A binder for this site has to satisfy two kinds of surface at once. One part of the target is a strand carrying greasy side chains, whose backbone can also hydrogen-bond. Beside it lies a helix rich in acidic groups, with a positively charged residue close by. Nonpolar side chains suit the first surface and charged ones the second, and a group in the wrong place pays for lost water without gaining a partner.

The target is an AsnC family transcriptional regulator from Cellvibrionales, one of a family of bacterial DNA-binding proteins. The binder is a minibinder of 63 residues.

Target sequence: MPGKDLDDALLQHLQQNARVTIAQLSRRLAVSRSTVTDRIERLEQRGIIRGYTVVLGEEATRRRVRAHIMVNVSTGQSSSLIRELRRMSSILRAYAVSGIYDLIVVAEADSTEDLDEVLDRVRELDGVESTLTSVVLSTKFER

Starting binder sequence: MRYRYLIMREYVDEERNEVTLILEYYDRDGRLRGILRGPMDRDDDEARRIFLELAERALRKLQ

Predicted starting complex, target first:
């Protein structure tokens, strides 16, 4: 149990700030620097930490637009549709959901022009019966 | 895919000072193939601009 608690605490700190230093983690968690280093390396080796990324600010993403596309899928076509969506770089993620729609697809593009093309492409894919798209007009907060 | 016609709708909630813009896409058979939905504060000019840019592009693609 103690090792799992340490791993969870490390993950929490790293998710909040991936640039936190080994020294800071060592102090905050009251363990040696070598322990922190070894645990992080183990989490990476096990695939618990798959990678690191950056969150871009407004200057770098000005005019980027995001949309959530709710999709109804023809019977028996989910797997092929997911495969096609996975090939589209503007599709960030897709969820199978409960309710009156089958999928929620999250798309992001550099402009409304590009987003419009993504929306058209999604509506044209085999297996898509209909879509309802909510364009993100502003982000109220993000954790 | 090209659409035969589009329908633009506006739903206003005056109590909350909100509006929802809706663009509906219909194919050659008259089947509803897609909906673009944009809920926003009634005075949010940037939100309105984003929605209308998408709507304008859709209008240019009518067959």
């Amino acid at each position: 149990m103690p090792g799992k608690d340490l791993d969870d605490a490390l993950l929490q700190h790293l998710q909040q700030n991936a640039r936190v230093t080994i020294a800071q983690l060592s102090r905050r968690l009251a363990v040696s620097r070598s322990t922190v280093t070894d645990r992080i390396e183990r989490l990476e080796q096990r695939g618990i930490i798959r990678g690191y990324t950056v969150v871009l600010g407004e200057e770098a993403t000005r005019r980027r637009v995001r949309a959530h596309i709710m999709v109804n899928v023809s019977t028996g076509q989910s797997s092929s549709l997911i495969r096609e969506l996975r090939r589209m770089s503007s599709i960030l993620r897709a969820y199978a959901v409960s309710g009156i729609y089958d999928l929620i697809v999250v798309a992001e593009a550099d402009s409304t022009e590009d987003l419009d093309e993504v929306l058209d492409r999604v509506r044209e894919l085999d297996g898509v019966e209909s879509t309802l798209t909510s364009v993100v007009l502003s982000t109220k907060f993000e954790r | 895919m090209r659409y035969r016609y589009l329908i633009m709708r506006e739903y206003v909630d005056e109590e909350r000072n909100e509006v929802t813009l809706i663009l509906e896409y219909y194919d050659r058979d008259g089947r509803l193939r897609g909906i673009l939905r944009g809920p926003m504060d009634r005075d949010d000019d940037e939100a309105r601009r984003i929605f209308l840019e998408l709507a304008e592009r859709a209008l240019r693609k009518l067959q």

On the target, the strand includes T131, L132, T133, S134 and V135, with L137 just beyond it. The helix supplies E113, D116 and D120, followed by R123. The structures and outcomes below all come from a structure prediction model, and no experiment has confirmed them. The starting binder has no reliably predicted placement on the target, so it offers no contacts to reason from. Each variant is compared with the working design, meaning the best one so far.

## Variant 1: A47G, R49K, K61L

After A47G, R49K and K61L, the binder is predicted to bind more loosely. All three positions lie on helix 1. Glycine removes a small methyl group, lysine keeps the positive charge of R49, and leucine replaces a charge with a greasy chain. Neither version has a trustworthy placement, so contacts cannot explain the drop. Glycine's tendency to loosen helices may contribute. The starting design remains the working design.

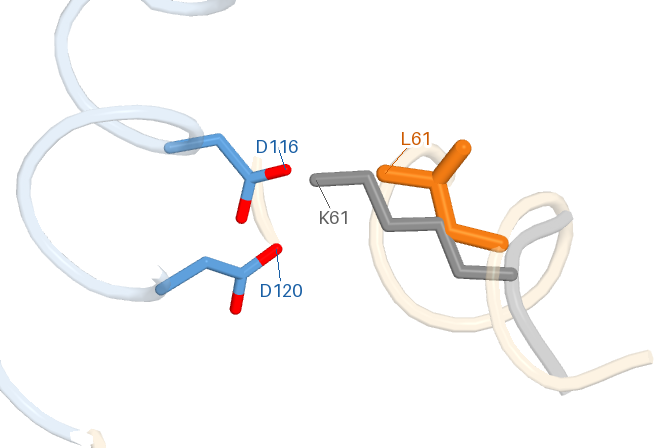
Close-up of K61L near the target's D116 and D120, with the old side chain in gray, the new one in orange and the target's residues in blue. Dashes in these pictures mark polar contacts in a single prediction; a bond that most other predictions lack is treated as absent in the text.

## Variant 2: Y25W, E53S

Y25W with E53S makes predicted binding weaker. Y25, on strand 2, goes from one aromatic side chain to a larger one. E53, on helix 1, gives up its negative charge for a short polar group. The placement is unsettled before and after, so the model offers no contact to blame, and the two edits cannot be separated. Neither is kept.

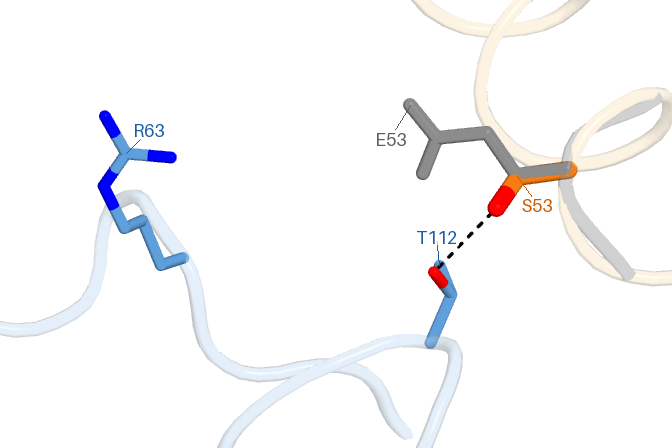
Close-up of E53S, with the target's R63 and T112.

## Variant 3: L36R, A47S

Consider L36R together with A47S. The predicted call is that the pair reduces binding. L36 sits on strand 3, where arginine swaps a greasy side chain for a long charged one. A47, on helix 1, gains a hydroxyl. With no dependable pose on either side of the change, the cause stays open, though burying a new charge is often costly. The working design is unchanged.

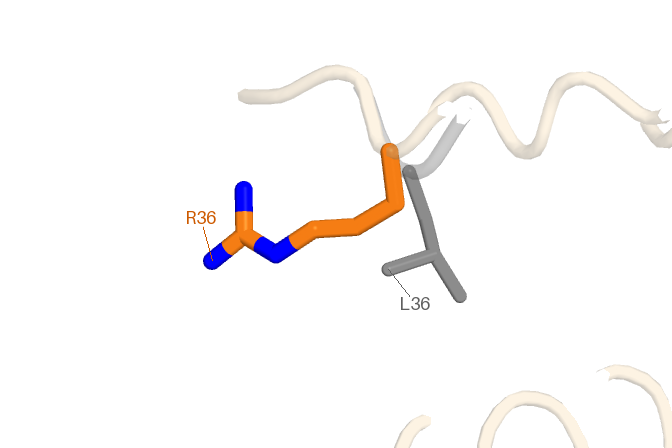
Close-up of L36R, with the old binder laid onto the new pose.

## Variant 4: A47I, E53D

As a variant of the working design, A47I plus E53D is predicted to be a weaker binder of the target. Both edits are on helix 1. Isoleucine is much bulkier than alanine, while aspartate keeps the charge of E53 on a shorter side chain. The extra bulk at 47 could be hard to fit, but no settled interface exists to test that idea. Both edits are dropped.

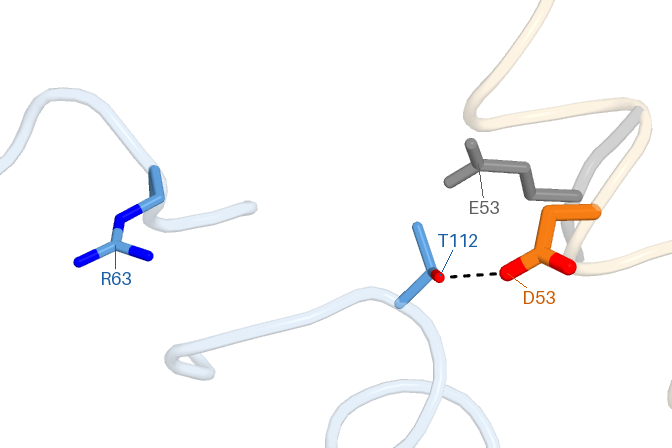
Close-up of E53D, with the target's R63 and T112.

## Variant 5: G34R, G38A, E53Q

As far as binding the target goes, G34R, G38A and E53Q are together predicted to be detrimental. The first two replace glycines on strand 3, one with a long positive side chain and the other with a methyl group. On helix 1, glutamine removes the charge of E53 but keeps its length. Again no contacts can be read with confidence, so the loss belongs to the trio and not to any one member. The starting design still stands.

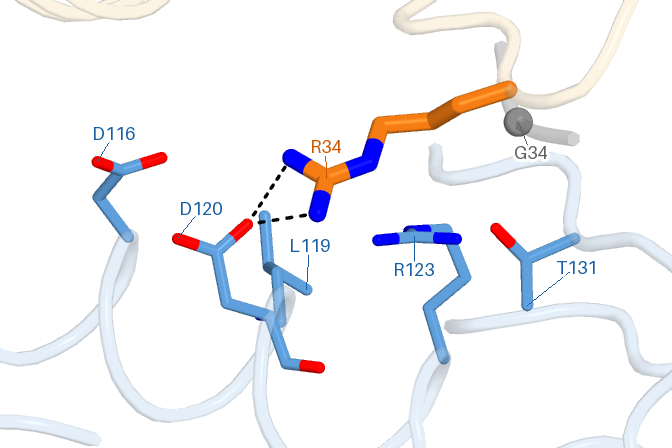
Close-up of G34R, with the target's D116, L119, D120, R123 and T131.

## Variant 6: R33Q, L54N

After R33Q and L54N, the binder is predicted to bind more loosely. R33, on strand 3, loses its positive charge, and L54, on helix 1, turns from greasy to polar. Asparagine is a poor substitute for leucine in a nonpolar contact, which may matter here, but the unsettled placement neither supports nor excludes this. The edits are not carried forward.

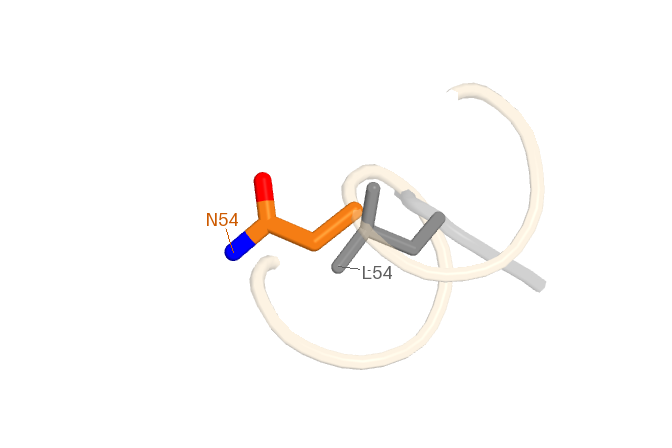
Close-up of L54N, with the old binder laid onto the new pose.

## Variant 7: G34D, R37L

G34D with R37L makes predicted binding stronger. Both residues are on strand 3, and the binder now has a placement the model trusts. D34 pairs through its backbone with the backbones of T131 and T133 and lies against L132. L37 rests on V135 and L137. A greasy side chain suits those two nonpolar neighbors, which may be part of the gain, though the edits are not isolated. This variant becomes the working design.

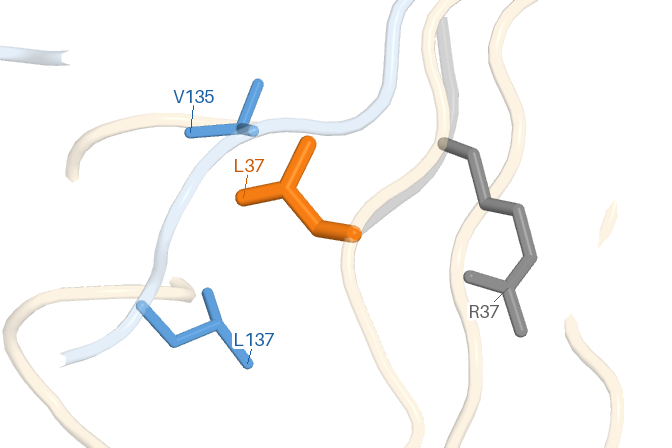
Close-up of R37L, with the target's V135 and L137 and the old binder laid onto the new pose.

## Variant 8: I35A, L36I

Consider I35A and L36I, neighbors on strand 3. The predicted call is that they reduce binding. In the working design I35 nestles against L119, and L36 pairs through its backbone with T133 and V135. With the edits, the trusted placement disappears. Alanine has far less greasy surface to offer L119, a plausible reason for part of the loss. L36I is a gentler change of shape, and its share is unknown. The working design stays as it was.

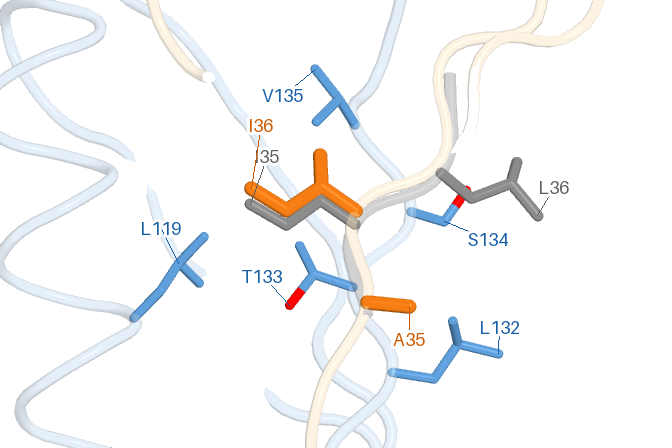
Close-up of I35A and L36I, with the target's L119, L132, T133, S134 and V135 and the variant laid onto the earlier design's pose.

## Variant 9: Y25M, P39V

As a variant of the working design, Y25M plus P39V is predicted to be a much stronger binder of the target. On strand 2, Y25 only grazes D116, whereas M25 lies against R123. On strand 3, residue 39 makes the same slight contact with L137 before and after. There is also a change at the unedited R33, whose side chain now hydrogen-bonds to the backbones of R123 and V128 and lies along E129. Proline fits poorly in strands, so removing it may help strand 3 settle, but the two edits share the credit. Both are carried forward.

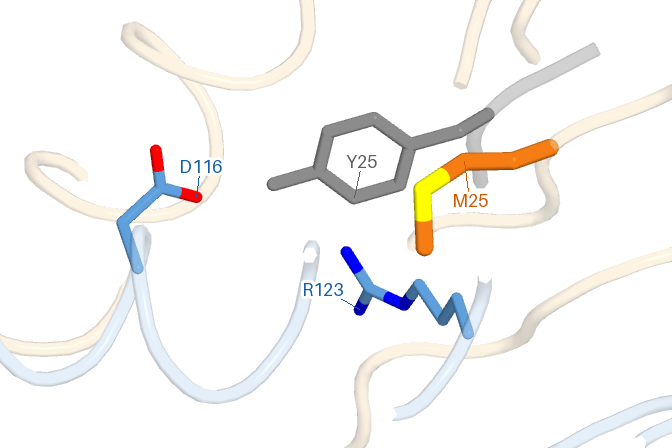
Close-up of Y25M, with the target's D116 and R123.

## Variant 10: M1D, G38L

As far as binding the target goes, M1D and G38L are together predicted to be strongly detrimental. M1, in the loop at the start of the chain, hydrogen-bonds through its backbone to E124, and D1 loses that contact. On strand 3, G38 scarcely meets L137, while L38 lies on both V135 and L137. Even so, the side chain of R33 lets go of R123, V128 and E129. Placing a negative charge near E124 invites repulsion, one possible cause. The working design keeps M1 and G38.

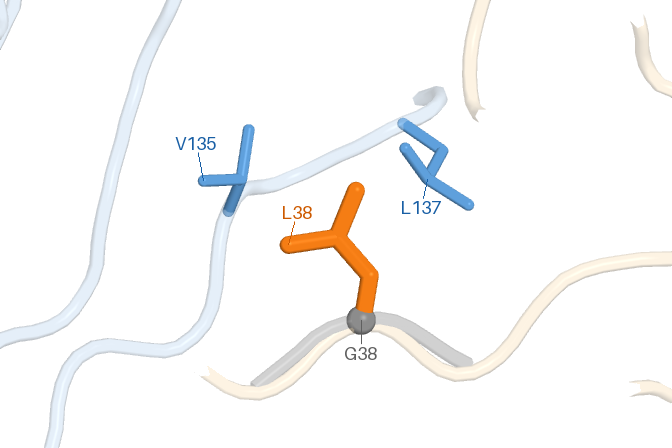
Close-up of G38L, with the target's V135 and L137.

## Variant 11: R33E, L37S

After R33E and L37S, both on strand 3, the binder is predicted to bind much more loosely. The side chain of R33 holds the backbones of R123, V128 and E129, while its backbone pairs with T131. E33 keeps only the backbone pairing. S37 also keeps its pairing with T133 and V135 and gains a hydrogen bond to S134, but no longer covers L132. Farther off, M1 now touches R123, while R57 loses its salt bridge with E113 and K61 its contact with D120. Like charges at E33 and E129 would be expected to repel. Neither edit is kept.

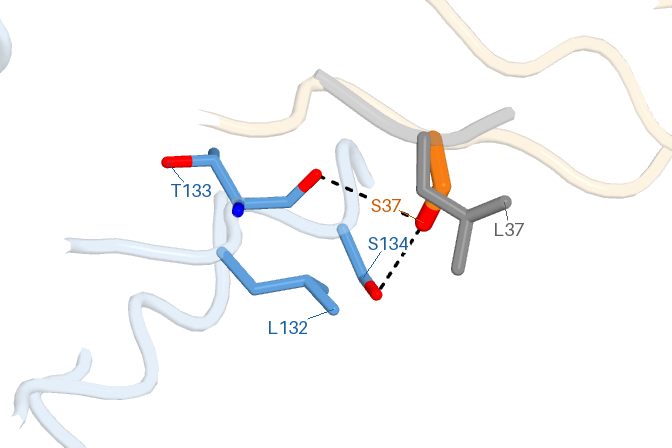
Close-up of L37S, with the target's L132, T133 and S134.

## Variant 12: G38I, L54V

G38I with L54V makes predicted binding much weaker. G38, on strand 3, just brushes L137. L54, on helix 1, is far more engaged, lying against T112, L115, D116 and V135. After the edits no reliable placement remains. Valine is shorter than leucine and may fill that space less well, but the bulk added at 38 could be equally to blame. The working design stands.

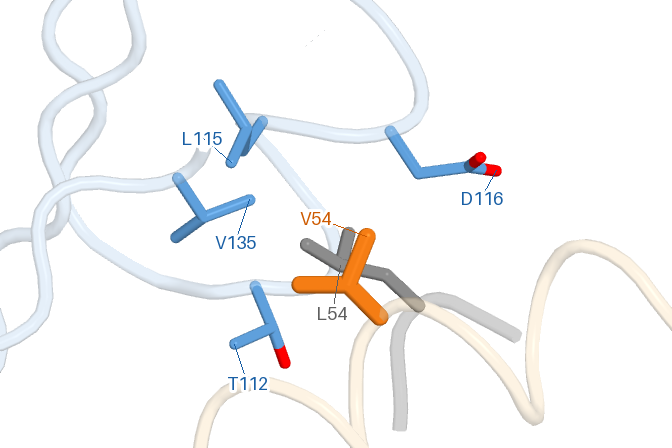
Close-up of L54V, with the target's T112, L115, D116 and V135.

## Variant 13: R33K, G38A

Consider R33K and G38A, both on strand 3. The predicted call is that they reduce binding. K33 still reaches the backbone of E129 and pairs with T131, but the side-chain hydrogen bonds to R123 and V128 are gone. A38 gains a contact with L137, while L37 leaves S134 and I50 leaves L137. Lysine has fewer hydrogen-bonding groups than arginine, which fits the lost bonds. The pair is set aside.

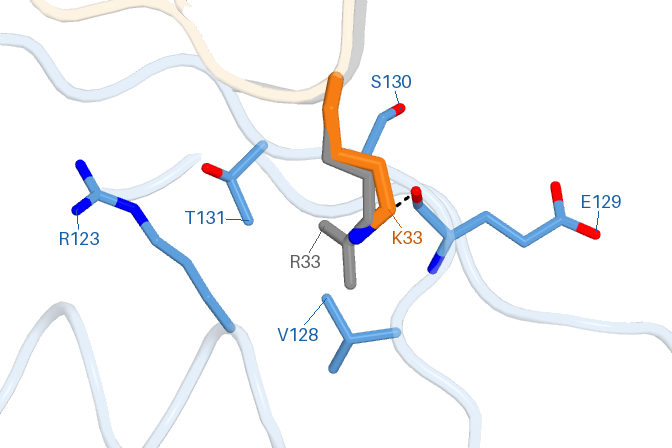
Close-up of R33K, with the target's R123, V128, E129, S130 and T131.

## Variant 14: I22V, L37K, D45P

As a variant of the working design, the combination of I22V, L37K and D45P is predicted to be a stronger binder of the target. On strand 3, K37 keeps the backbone pairing with T133 and V135 but gives up L37's packing against L132 and S134. Residue 22, on strand 2, and residue 45, on helix 1, have no steady contact with the target before or after. The contacts therefore do not explain the gain. Proline's stiffening of the chain at 45 is one possible contributor. All three edits enter the working design.

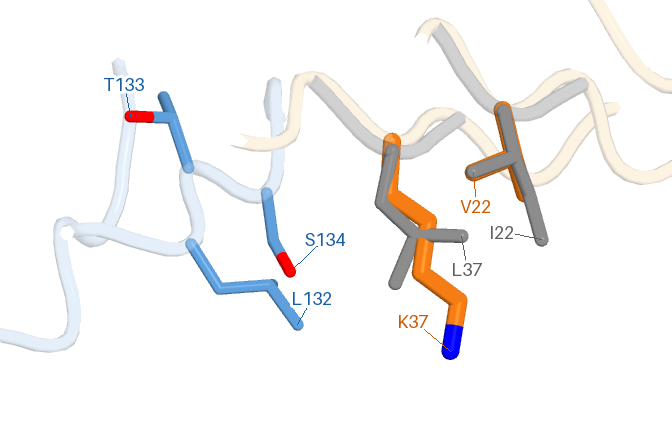
Close-up of L37K and I22V, with the target's L132, T133 and S134.

## Variant 15: Y3F, D34E

As far as binding the target goes, Y3F and D34E are together predicted to be strongly detrimental. Y3, in a loop, just touches R123. D34, on strand 3, does more: it forms a salt bridge with R123 and hydrogen-bonds to both the backbone and the side chain of T131. With the edits, the dependable placement is lost. Glutamate has the same charge as aspartate but is longer, so side-chain length may be what matters. D34 and Y3 are retained.

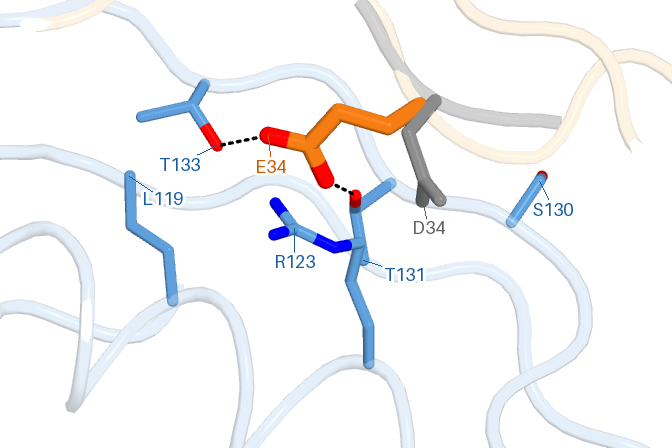
Close-up of D34E, with the target's L119, R123, S130, T131 and T133.

## Variant 16: K37L, L62V

After K37L and L62V, the binder is predicted to bind about as before. On strand 3, L37 recovers its packing on L132 and S134 and keeps the backbone pairing with T133 and V135. Residue 62, in a loop, has no steady target contact in either form. The regained greasy contact brings no visible benefit, perhaps because the shared backbone pairing matters more. K37 and L62 stay in the working design.

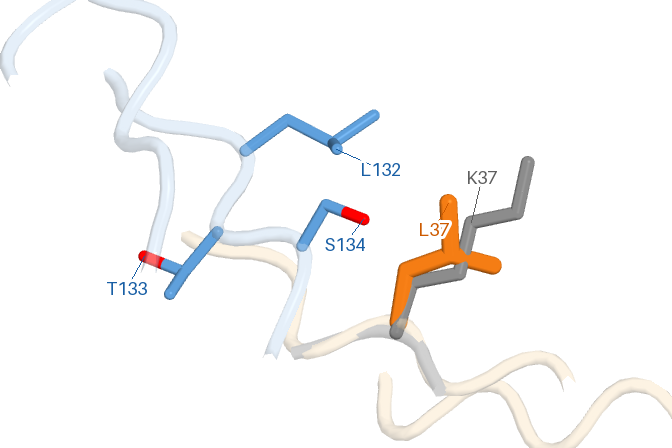
Close-up of K37L, with the target's L132, T133 and S134.

## Variant 17: R33D, A47V, E53K

R33D, A47V and E53K together make predicted binding much weaker. Before the edits, R33 on strand 3 grips the backbones of R123, V128 and E129. On helix 1, A47 sits against L137, and E53 hydrogen-bonds to T112. Afterward, no trusted placement survives. Two of the edits reverse a charge, and D33 would bring a negative group toward E129, a possible but unproven source of trouble. None is kept.

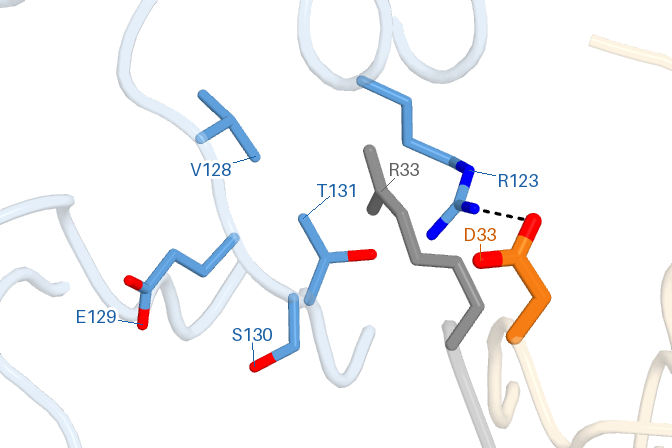
Close-up of R33D, with the target's R123, V128, E129, S130 and T131.

## Variant 18: D34A, I35T, E53S

Consider D34A, I35T and E53S. The predicted call is that they sharply reduce binding. On strand 3, A34 still touches R123 but loses the salt bridge and the hydrogen bonds to T131. T35 retains the backbone pairing with T131 and T133 and the contact with L132, and on helix 1 S53 still meets T112. R33 also loses its side-chain hold on R123, V128 and E129. Alanine has no charge to offer R123, which fits the lost salt bridge and may explain part of the drop, though the edits are not separated. The working design is unchanged.

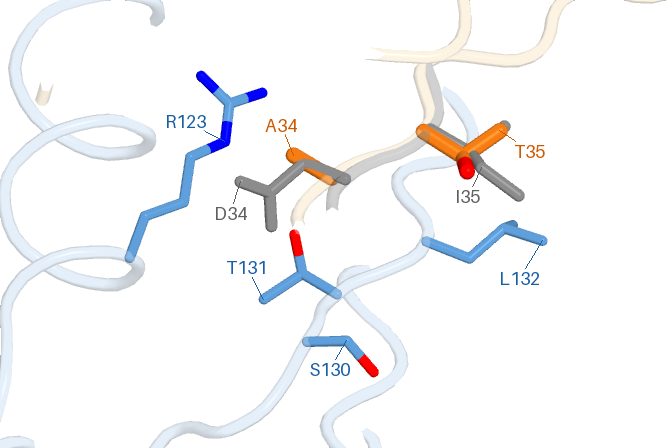
Close-up of I35T and D34A, with the target's R123, S130, T131 and L132.

## The best design

The best design overall is the variant carrying I22V, L37K and D45P on top of the earlier gains. It is predicted to bind far more tightly than the starting binder.

Final binder sequence: MRYRYLIMREYVDEERNEVTLVLEMYDRDGRLRDILKGVMDRDDPEARRIFLELAERALRKLQ

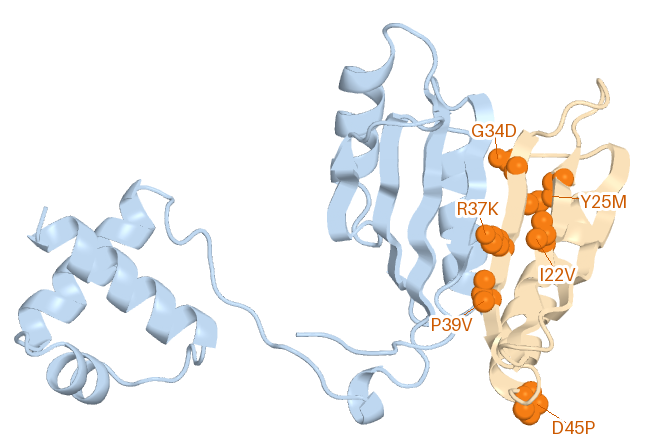
The whole final complex, with the target in pale blue, the binder in pale orange and the side chains that differ from the start as orange spheres.

## What this target favors

The predictions favor a binder strand laid along the target's T131 to V135, paired backbone to backbone through R33, I35 and K37. Position 33 favors arginine: every variant with lysine, glutamine, glutamate or aspartate there fares worse. Position 34 favors a short acid that can meet both R123 and T131, since arginine, glutamate and alanine all appear in losing variants. Positions 35 and 36 favor their greasy isoleucine and leucine, while 37 accepts lysine or leucine.

On helix 1, the predictions favor a small alanine at 47, facing L137, and a leucine at 54, among T112, L115, D116 and V135. E53 is best left alone beside T112, and the positive R57 and K61 suit the acids E113, D116 and D120.

What to avoid is negative charge at 33, bulk at 47, and any side chain in place of G38, even one that gains contact with L137. All these edits were tried in combination, so each lesson about a single position is a lead to test, not a settled rule.